Reshaping a minibinder against an ester cyclase

The starting design is a helical minibinder of 69 residues that lays its fourth helix across an ester cyclase from Paludibaculum, with a little support from its second helix.

Target sequence, possibly one domain of the protein: MASNPEILARFIDECWNARNKSIANELLAPDYEHYMPGVEQPTVGPASYQQLVDSFIEGFPDIRFEVEDAFGEGERVCLTWTASGTHKGVFSGLPPTNRSVVIHGVAVARIIDGRIVRIVSMFDNASFTNQLNAPPEKAAESWKATARSAG

Starting binder: HIEEIAERYRGMSDKEIERAFLREFREELSYEEAEELARAFLRRGIVDEEVYGKLRIKLIILGQLLANS

Predicted starting complex, target first:
């Protein structure tokens, strides 16, 4: 019988690496909630996670997730991950930049009777944004301008 | 006002709605206004639940990217 950390790790691997997003219908509760930073209301249900996967793969067709650590006690699981990909597609309306990105994140989940009922996700959004917005290859100069400049 | 903006999208394909909605958010609307617009699409039958879910996910993503610029 899989432990709760193993369930969450399998869920991430299946959705993102195996391209088996429909595993969400098996492993997420029907009323599953996903909380993301800066959003007051969660997204709900397995379909919402599948749409999240679709949106990222549309922008980053080669995206992969590395599960670094997964641990927990009882119903609670913490999983750390690194995602990498190349911005080759339109990503939430943003034209492709052809930049490669590496994003770090954490998922804290609650798992009841083998089903994930909630995920709270935290992403390194500042790093992600900086990697997408940095001009090609004036990196040292761009870094100085971007780190200080609002306009 | 949001209801009037929503009606401008009636009859567009799902892909056209997605593209125009994300542009309008990026160029004209606050995040809160864009959330209300997406809800209005659903409420008014301009999109179904599946399309609404897609718009909401992409709005969340784009909103996070713009907040860090």

Along that fourth helix, the binder's I57, I60, I61, L62 and L65 meet a largely hydrophobic surface that includes the target's M36, V39, L52, F56, F91 and L94. The binder's K58 forms a salt bridge with the target's E58, while its R56 and Q64 hydrogen bond to target backbone.

All structures and binding outcomes here are computational estimates, and none has been measured. Each step changes the best design so far, and changes always refer to binder residues.

Q: Which binds the target more strongly, Q64M or the starting design?

A: The variant is predicted to be stronger, so it carries forward. Q64 hydrogen bonds to the backbone of target P37. Methionine gives that up, packs against target F123 and N125, and makes a backbone hydrogen bond with N125. A flexible, nonpolar side chain seems to suit this partly aromatic spot better than an amide.

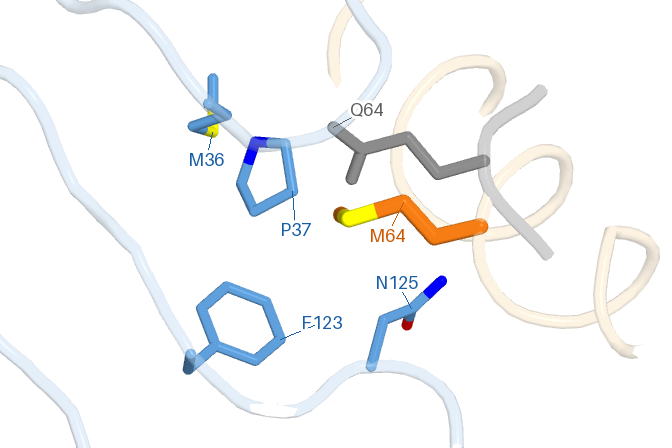
Q64M, with the old side chain in gray, the new one in orange, and target M36, P37, F123 and N125 in blue. These views use one predicted model apiece and draw its polar contacts as dashes; some don't hold up in repeat predictions, and the text doesn't count them.

Q: Is R26Q+Y31W+R56M+I57M likely to strengthen binding?

A: No, predicted binding is far weaker. Beforehand, R56 hydrogen bonds to the backbone of target Q41 and P42, and I57 packs against target T43, Q51 and L52. Methionine cannot donate R56's side-chain bonds, but the variant has no reliable placement on the target, so the cause stays open.

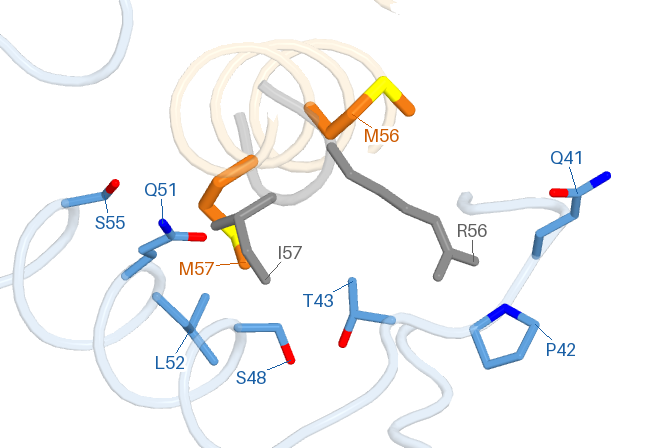
I57M and R56M beside target Q41, P42, T43, Q51 and L52.

Q: Would F25G+E50D+L66F+N68S make a stronger or weaker binder?

A: Much weaker, by prediction, and again the pose is uncertain. Serine shortens N68, which rests on target T129. F25 has no lasting target contact, but replacing a large ring with glycine could destabilize the binder's second helix.

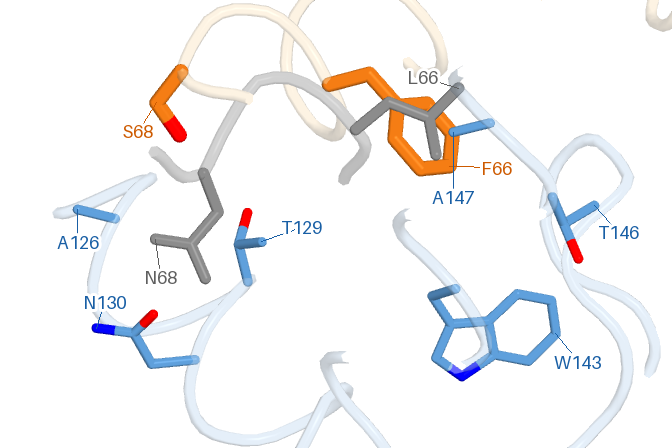
N68S and L66F near target A126, T129, N130 and W143.

Q: How does L29R compare with the best design so far?

A: It is expected to bind more weakly. Neither side chain at this loop position holds on to the target, and binder K58 even gains packing on target S92. The contacts don't explain the loss, though leucine may help hold the binder together.

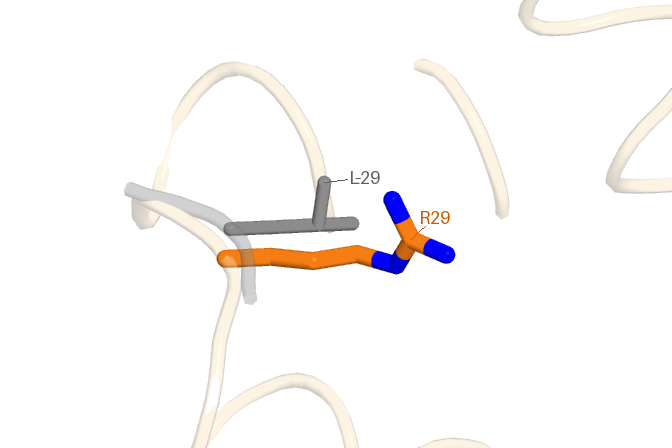
L29R, with no target residue close enough to draw.

Q: Should S30D+K54E+I57W+L62W tighten binding?

A: No, modelled binding drops sharply. W57 adds contacts with target M36 and S48, and W62 goes from leucine's light touch on target S92 to engaging S92, L94 and W143. But the binder shifts: its L22 leaves target S92, and its K58 loses target S55 and the salt bridge. The bulky rings may gain their contacts by displacing the rest.

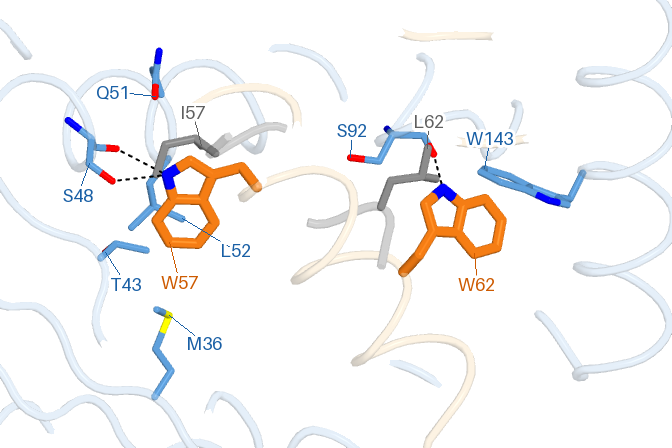
I57W and L62W among target M36, S48, L52, S92 and W143.

Q: With S30T+A38L+L65I+S69Q, is the binder stronger or weaker?

A: Stronger, according to the prediction, and all four changes are kept. I65 retains leucine's packing on target F91 and L94 but loses F128, while Q69 newly brushes target T129 and N133. Binder K58 gains packing on target S92, and binder M64 on target P37. T30 and L38 stay off the interface and might act through the fold, but no single change can take the credit.

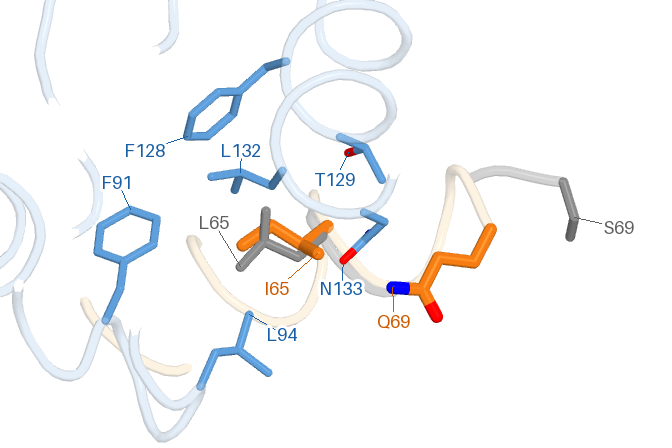
L65I and S69Q beside target F91, L94, F128, T129 and N133.

Q: Which binds more strongly, R26K+E50P+K54A+I65L or the best design so far?

A: The best design so far has the stronger predicted binding. Restoring leucine at 65 trades target L94 for F128. K26 loses arginine's faint touch on target G93, and binder K58 no longer packs against target S92. P50 and A54 still meet target Q51, so a looser hold on the target's 91 to 94 loop is one plausible cause.

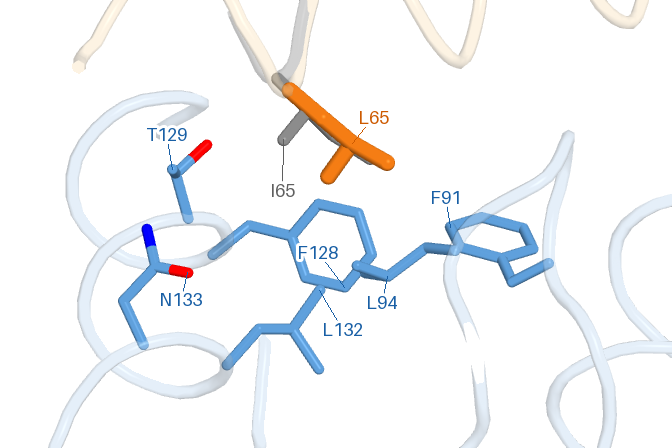
I65L near target F91, L94 and F128.

Q: Is R56H+K58R+L62T+Q69L likely to improve binding?

A: No, the computed result is far weaker. H56 rests against target Q41 and T43 in place of arginine's hydrogen bonds. R58 keeps the positive charge yet loses the salt bridge, only grazing the target. T62 swaps packing on target L94 for a hydrogen bond to S92. Both charge pairing and hydrophobic cover suffer, and either could matter.

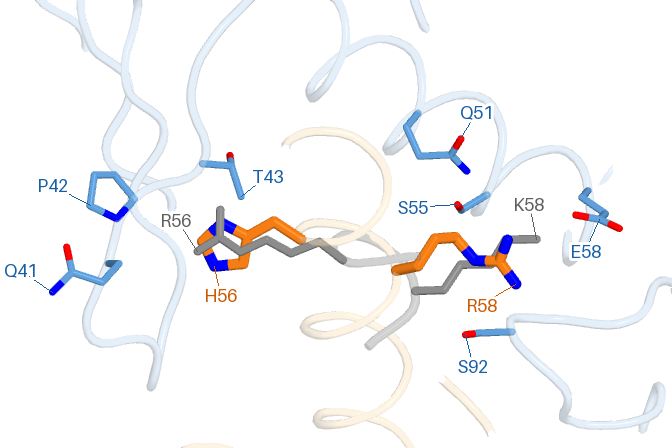
K58R and R56H with target Q41, P42, S55, E58 and S92.

Q: What would L22T+R26H+E50Y+R56V do to binding?

A: Weaken it greatly, the prediction says, leaving no trustworthy pose. The changes replace L22, which lies against target S92, and R56, whose bonds to target backbone valine cannot reproduce. Threonine and valine are also poorer helix formers, which may contribute.

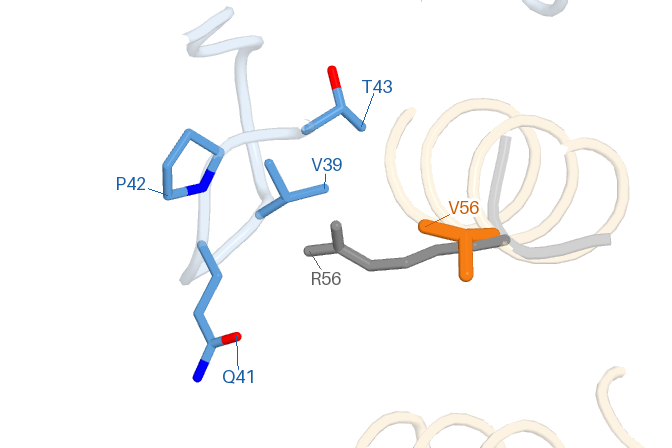
R56V beside target V39, Q41, P42 and T43.

Q: How does R26L+Y31Q+K54M+M64L rank against the best design so far?

A: Far below it in predicted binding. L64 still touches target P37 and N125 but lacks methionine's F123 contact and backbone hydrogen bond. L26 and Q31 lose light contacts with target G93 and V39, while M54 makes a backbone hydrogen bond with target Q51. Branched leucine may lack methionine's reach, though it is not tested alone.

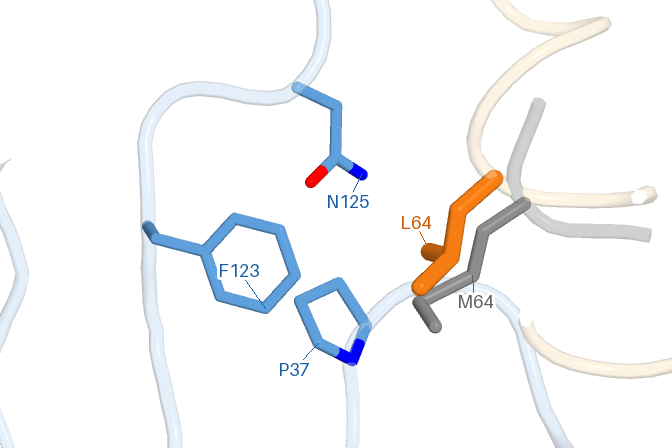
M64L with target P37, F123 and N125.

Q: Is R23K likely to strengthen binding?

A: No, it is predicted to be neutral and is not kept. Neither residue has a stable target contact, and the swap preserves the charge on the second helix.

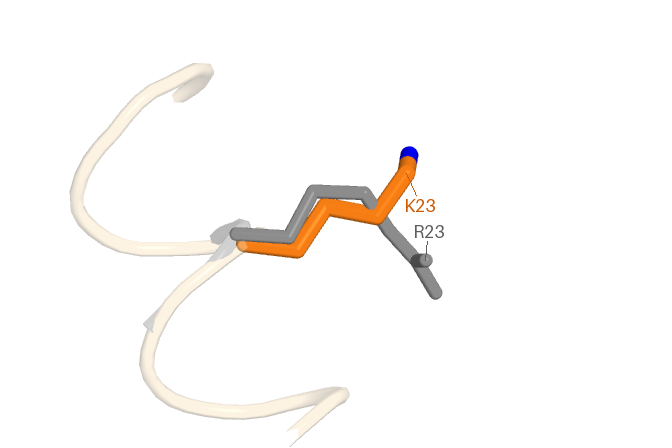
R23K, with no target residue near enough to show.

Q: Would I46L+D48S+L62R+N68L give a stronger or weaker binder?

A: Weaker, as modelled. R62 leaves target L94 to hydrogen bond with the backbone of S92. L68 only skims target N125 and T129, where asparagine nestles against both and A126. Some contacts appear elsewhere, but binder I60 loses target M36 and binder K58 loses target S55. Putting charge beside a leucine and a hydrocarbon beside polar residues may be a poor match.

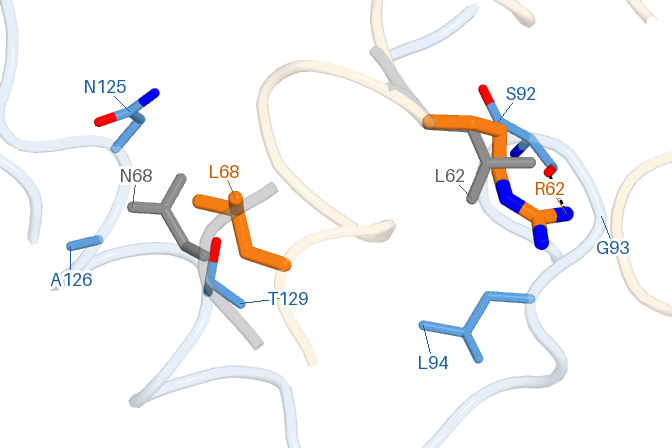
N68L and L62R near target S92, L94, N125, A126 and T129.

Q: Which binds more strongly, R44L or the best design so far?

A: Neither, as their predictions look equivalent, so R44 stays. Both side chains on the third helix are clear of the target. Binder M64 loses its packing on target P37 at no evident cost.

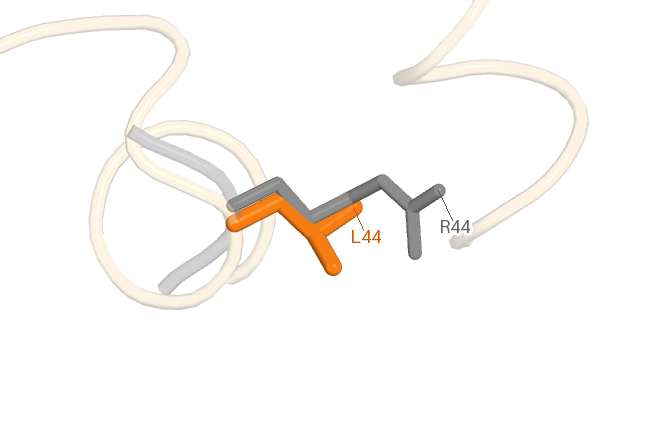
R44L, with no target residue within drawing distance.

Q: Should Y31V+I60Q+L62V+N68Y improve binding?

A: No, predicted binding falls steeply and the binder finds no dependable pose. Polar glutamine replaces I60, which covers target M36 and V39. Valine shortens the side chain lying on target L94, and tyrosine adds bulk by target N125, A126 and T129. Any of these could spoil the fit.

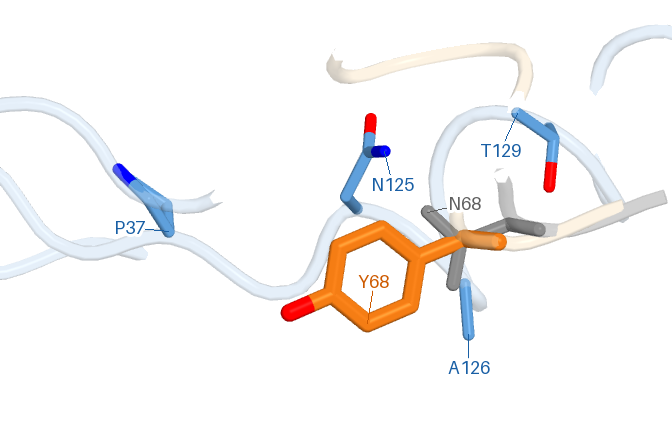
N68Y beside target P37, N125, A126 and T129.

Q: If I17V+E35S+I57M+L59K is made, is the result stronger or weaker?

A: Stronger in the prediction, and this becomes the best design so far. M57 keeps isoleucine's contacts with target T43, Q51 and L52 and reaches S48 too. The other changed residues stay off the target. Binder L22, I61 and M64 gain target G93, L52 and V39, respectively, while binder E50 and R56 lose their hydrogen bonds. Broader packing may outweigh those bonds. I57M also appeared in an earlier, much weaker combination, a reminder that a group's outcome cannot be pinned on one member.

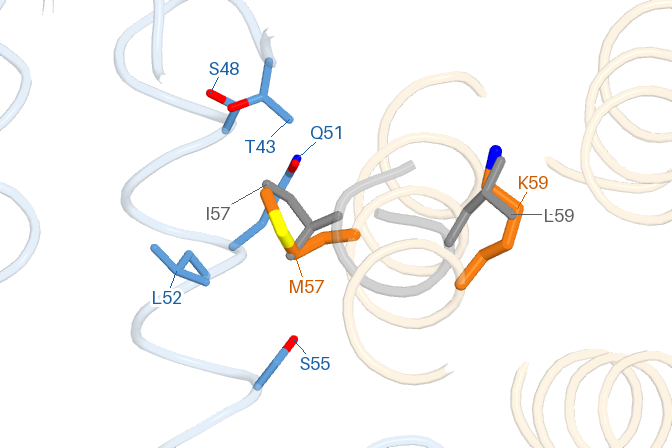
I57M and L59K with target T43, S48, Q51, L52 and S55.

Q: How does K58S compare with the best design so far?

A: Its expected binding is weaker. Serine still touches target S92 but loses the backbone hydrogen bond there, the packing on S55 and the salt bridge with target E58. This lone change suggests that lysine's reach and charge matter, and the earlier arginine variant hints that charge alone is not enough.

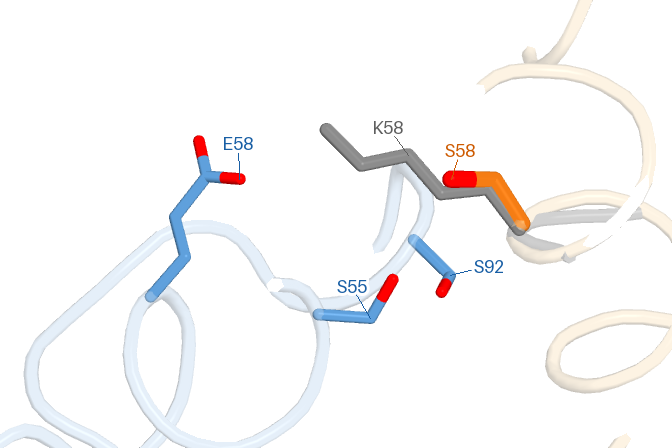
K58S near target S55, E58 and S92.

Q: Is E50A likely to strengthen binding?

A: No, the prediction is about the same, so E50 stays. By now the glutamate has no persistent target contact, and alanine makes none either.

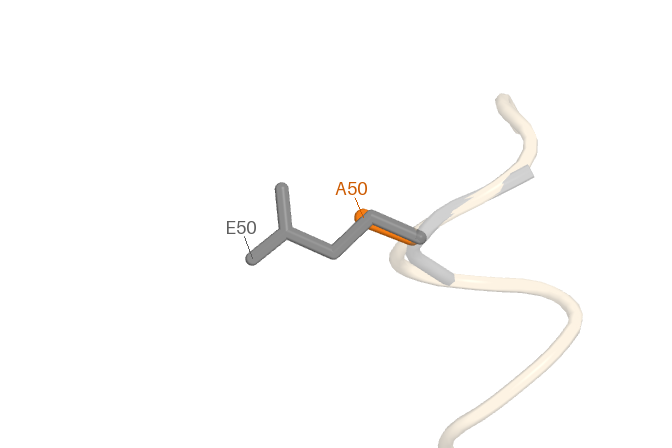
E50A, with no target residue close enough to appear.

The best design overall carries Q64M, S30T+A38L+L65I+S69Q and I17V+E35S+I57M+L59K. It is predicted to bind far better than the start, with a confidently modelled interface.

Final binder: HIEEIAERYRGMSDKEVERAFLREFREELTYEEASELLRAFLRRGIVDEEVYGKLRMKKIILGMILANQ

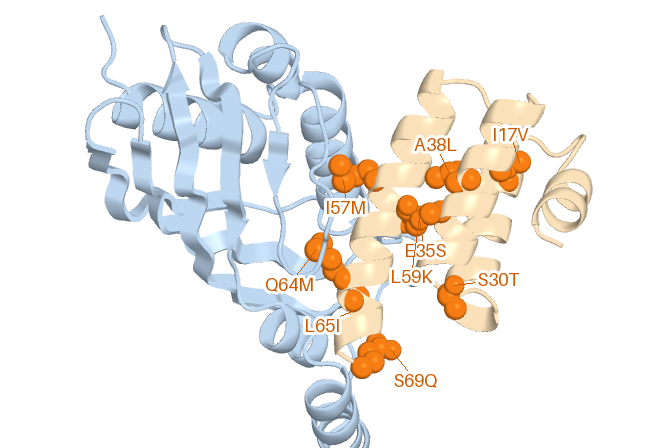
The final complex, with the target pale blue, the binder pale orange, and side chains that differ from the start as orange spheres.

For this target, the predictions favor a helix with a nonpolar face of moderately sized side chains. M57 lies on target T43, S48, Q51 and L52, I60 and M64 on target V39, I61 on target L52, F56, F91 and S92, and L62 and I65 on target L94, with I65 also reaching F91. Around that face, K58 pairs with target E58, and a compact, polar N68 meets target N125, A126 and T129. From the second helix, L22 packs on target S92 and G93, and R26 hydrogen bonds to the G93 backbone.

The clearest evidence, from single changes, favors methionine over glutamine at binder position 64, lysine over serine at 58, and leucine over arginine at 29, away from the interface. Grouped changes argue more tentatively against tryptophan at 57 and 62, polar residues at 60 and 62, and replacing R26, Y31, R56 or N68. Above all, the predictions disfavor extra contacts that come with shifting the helix out of its seat.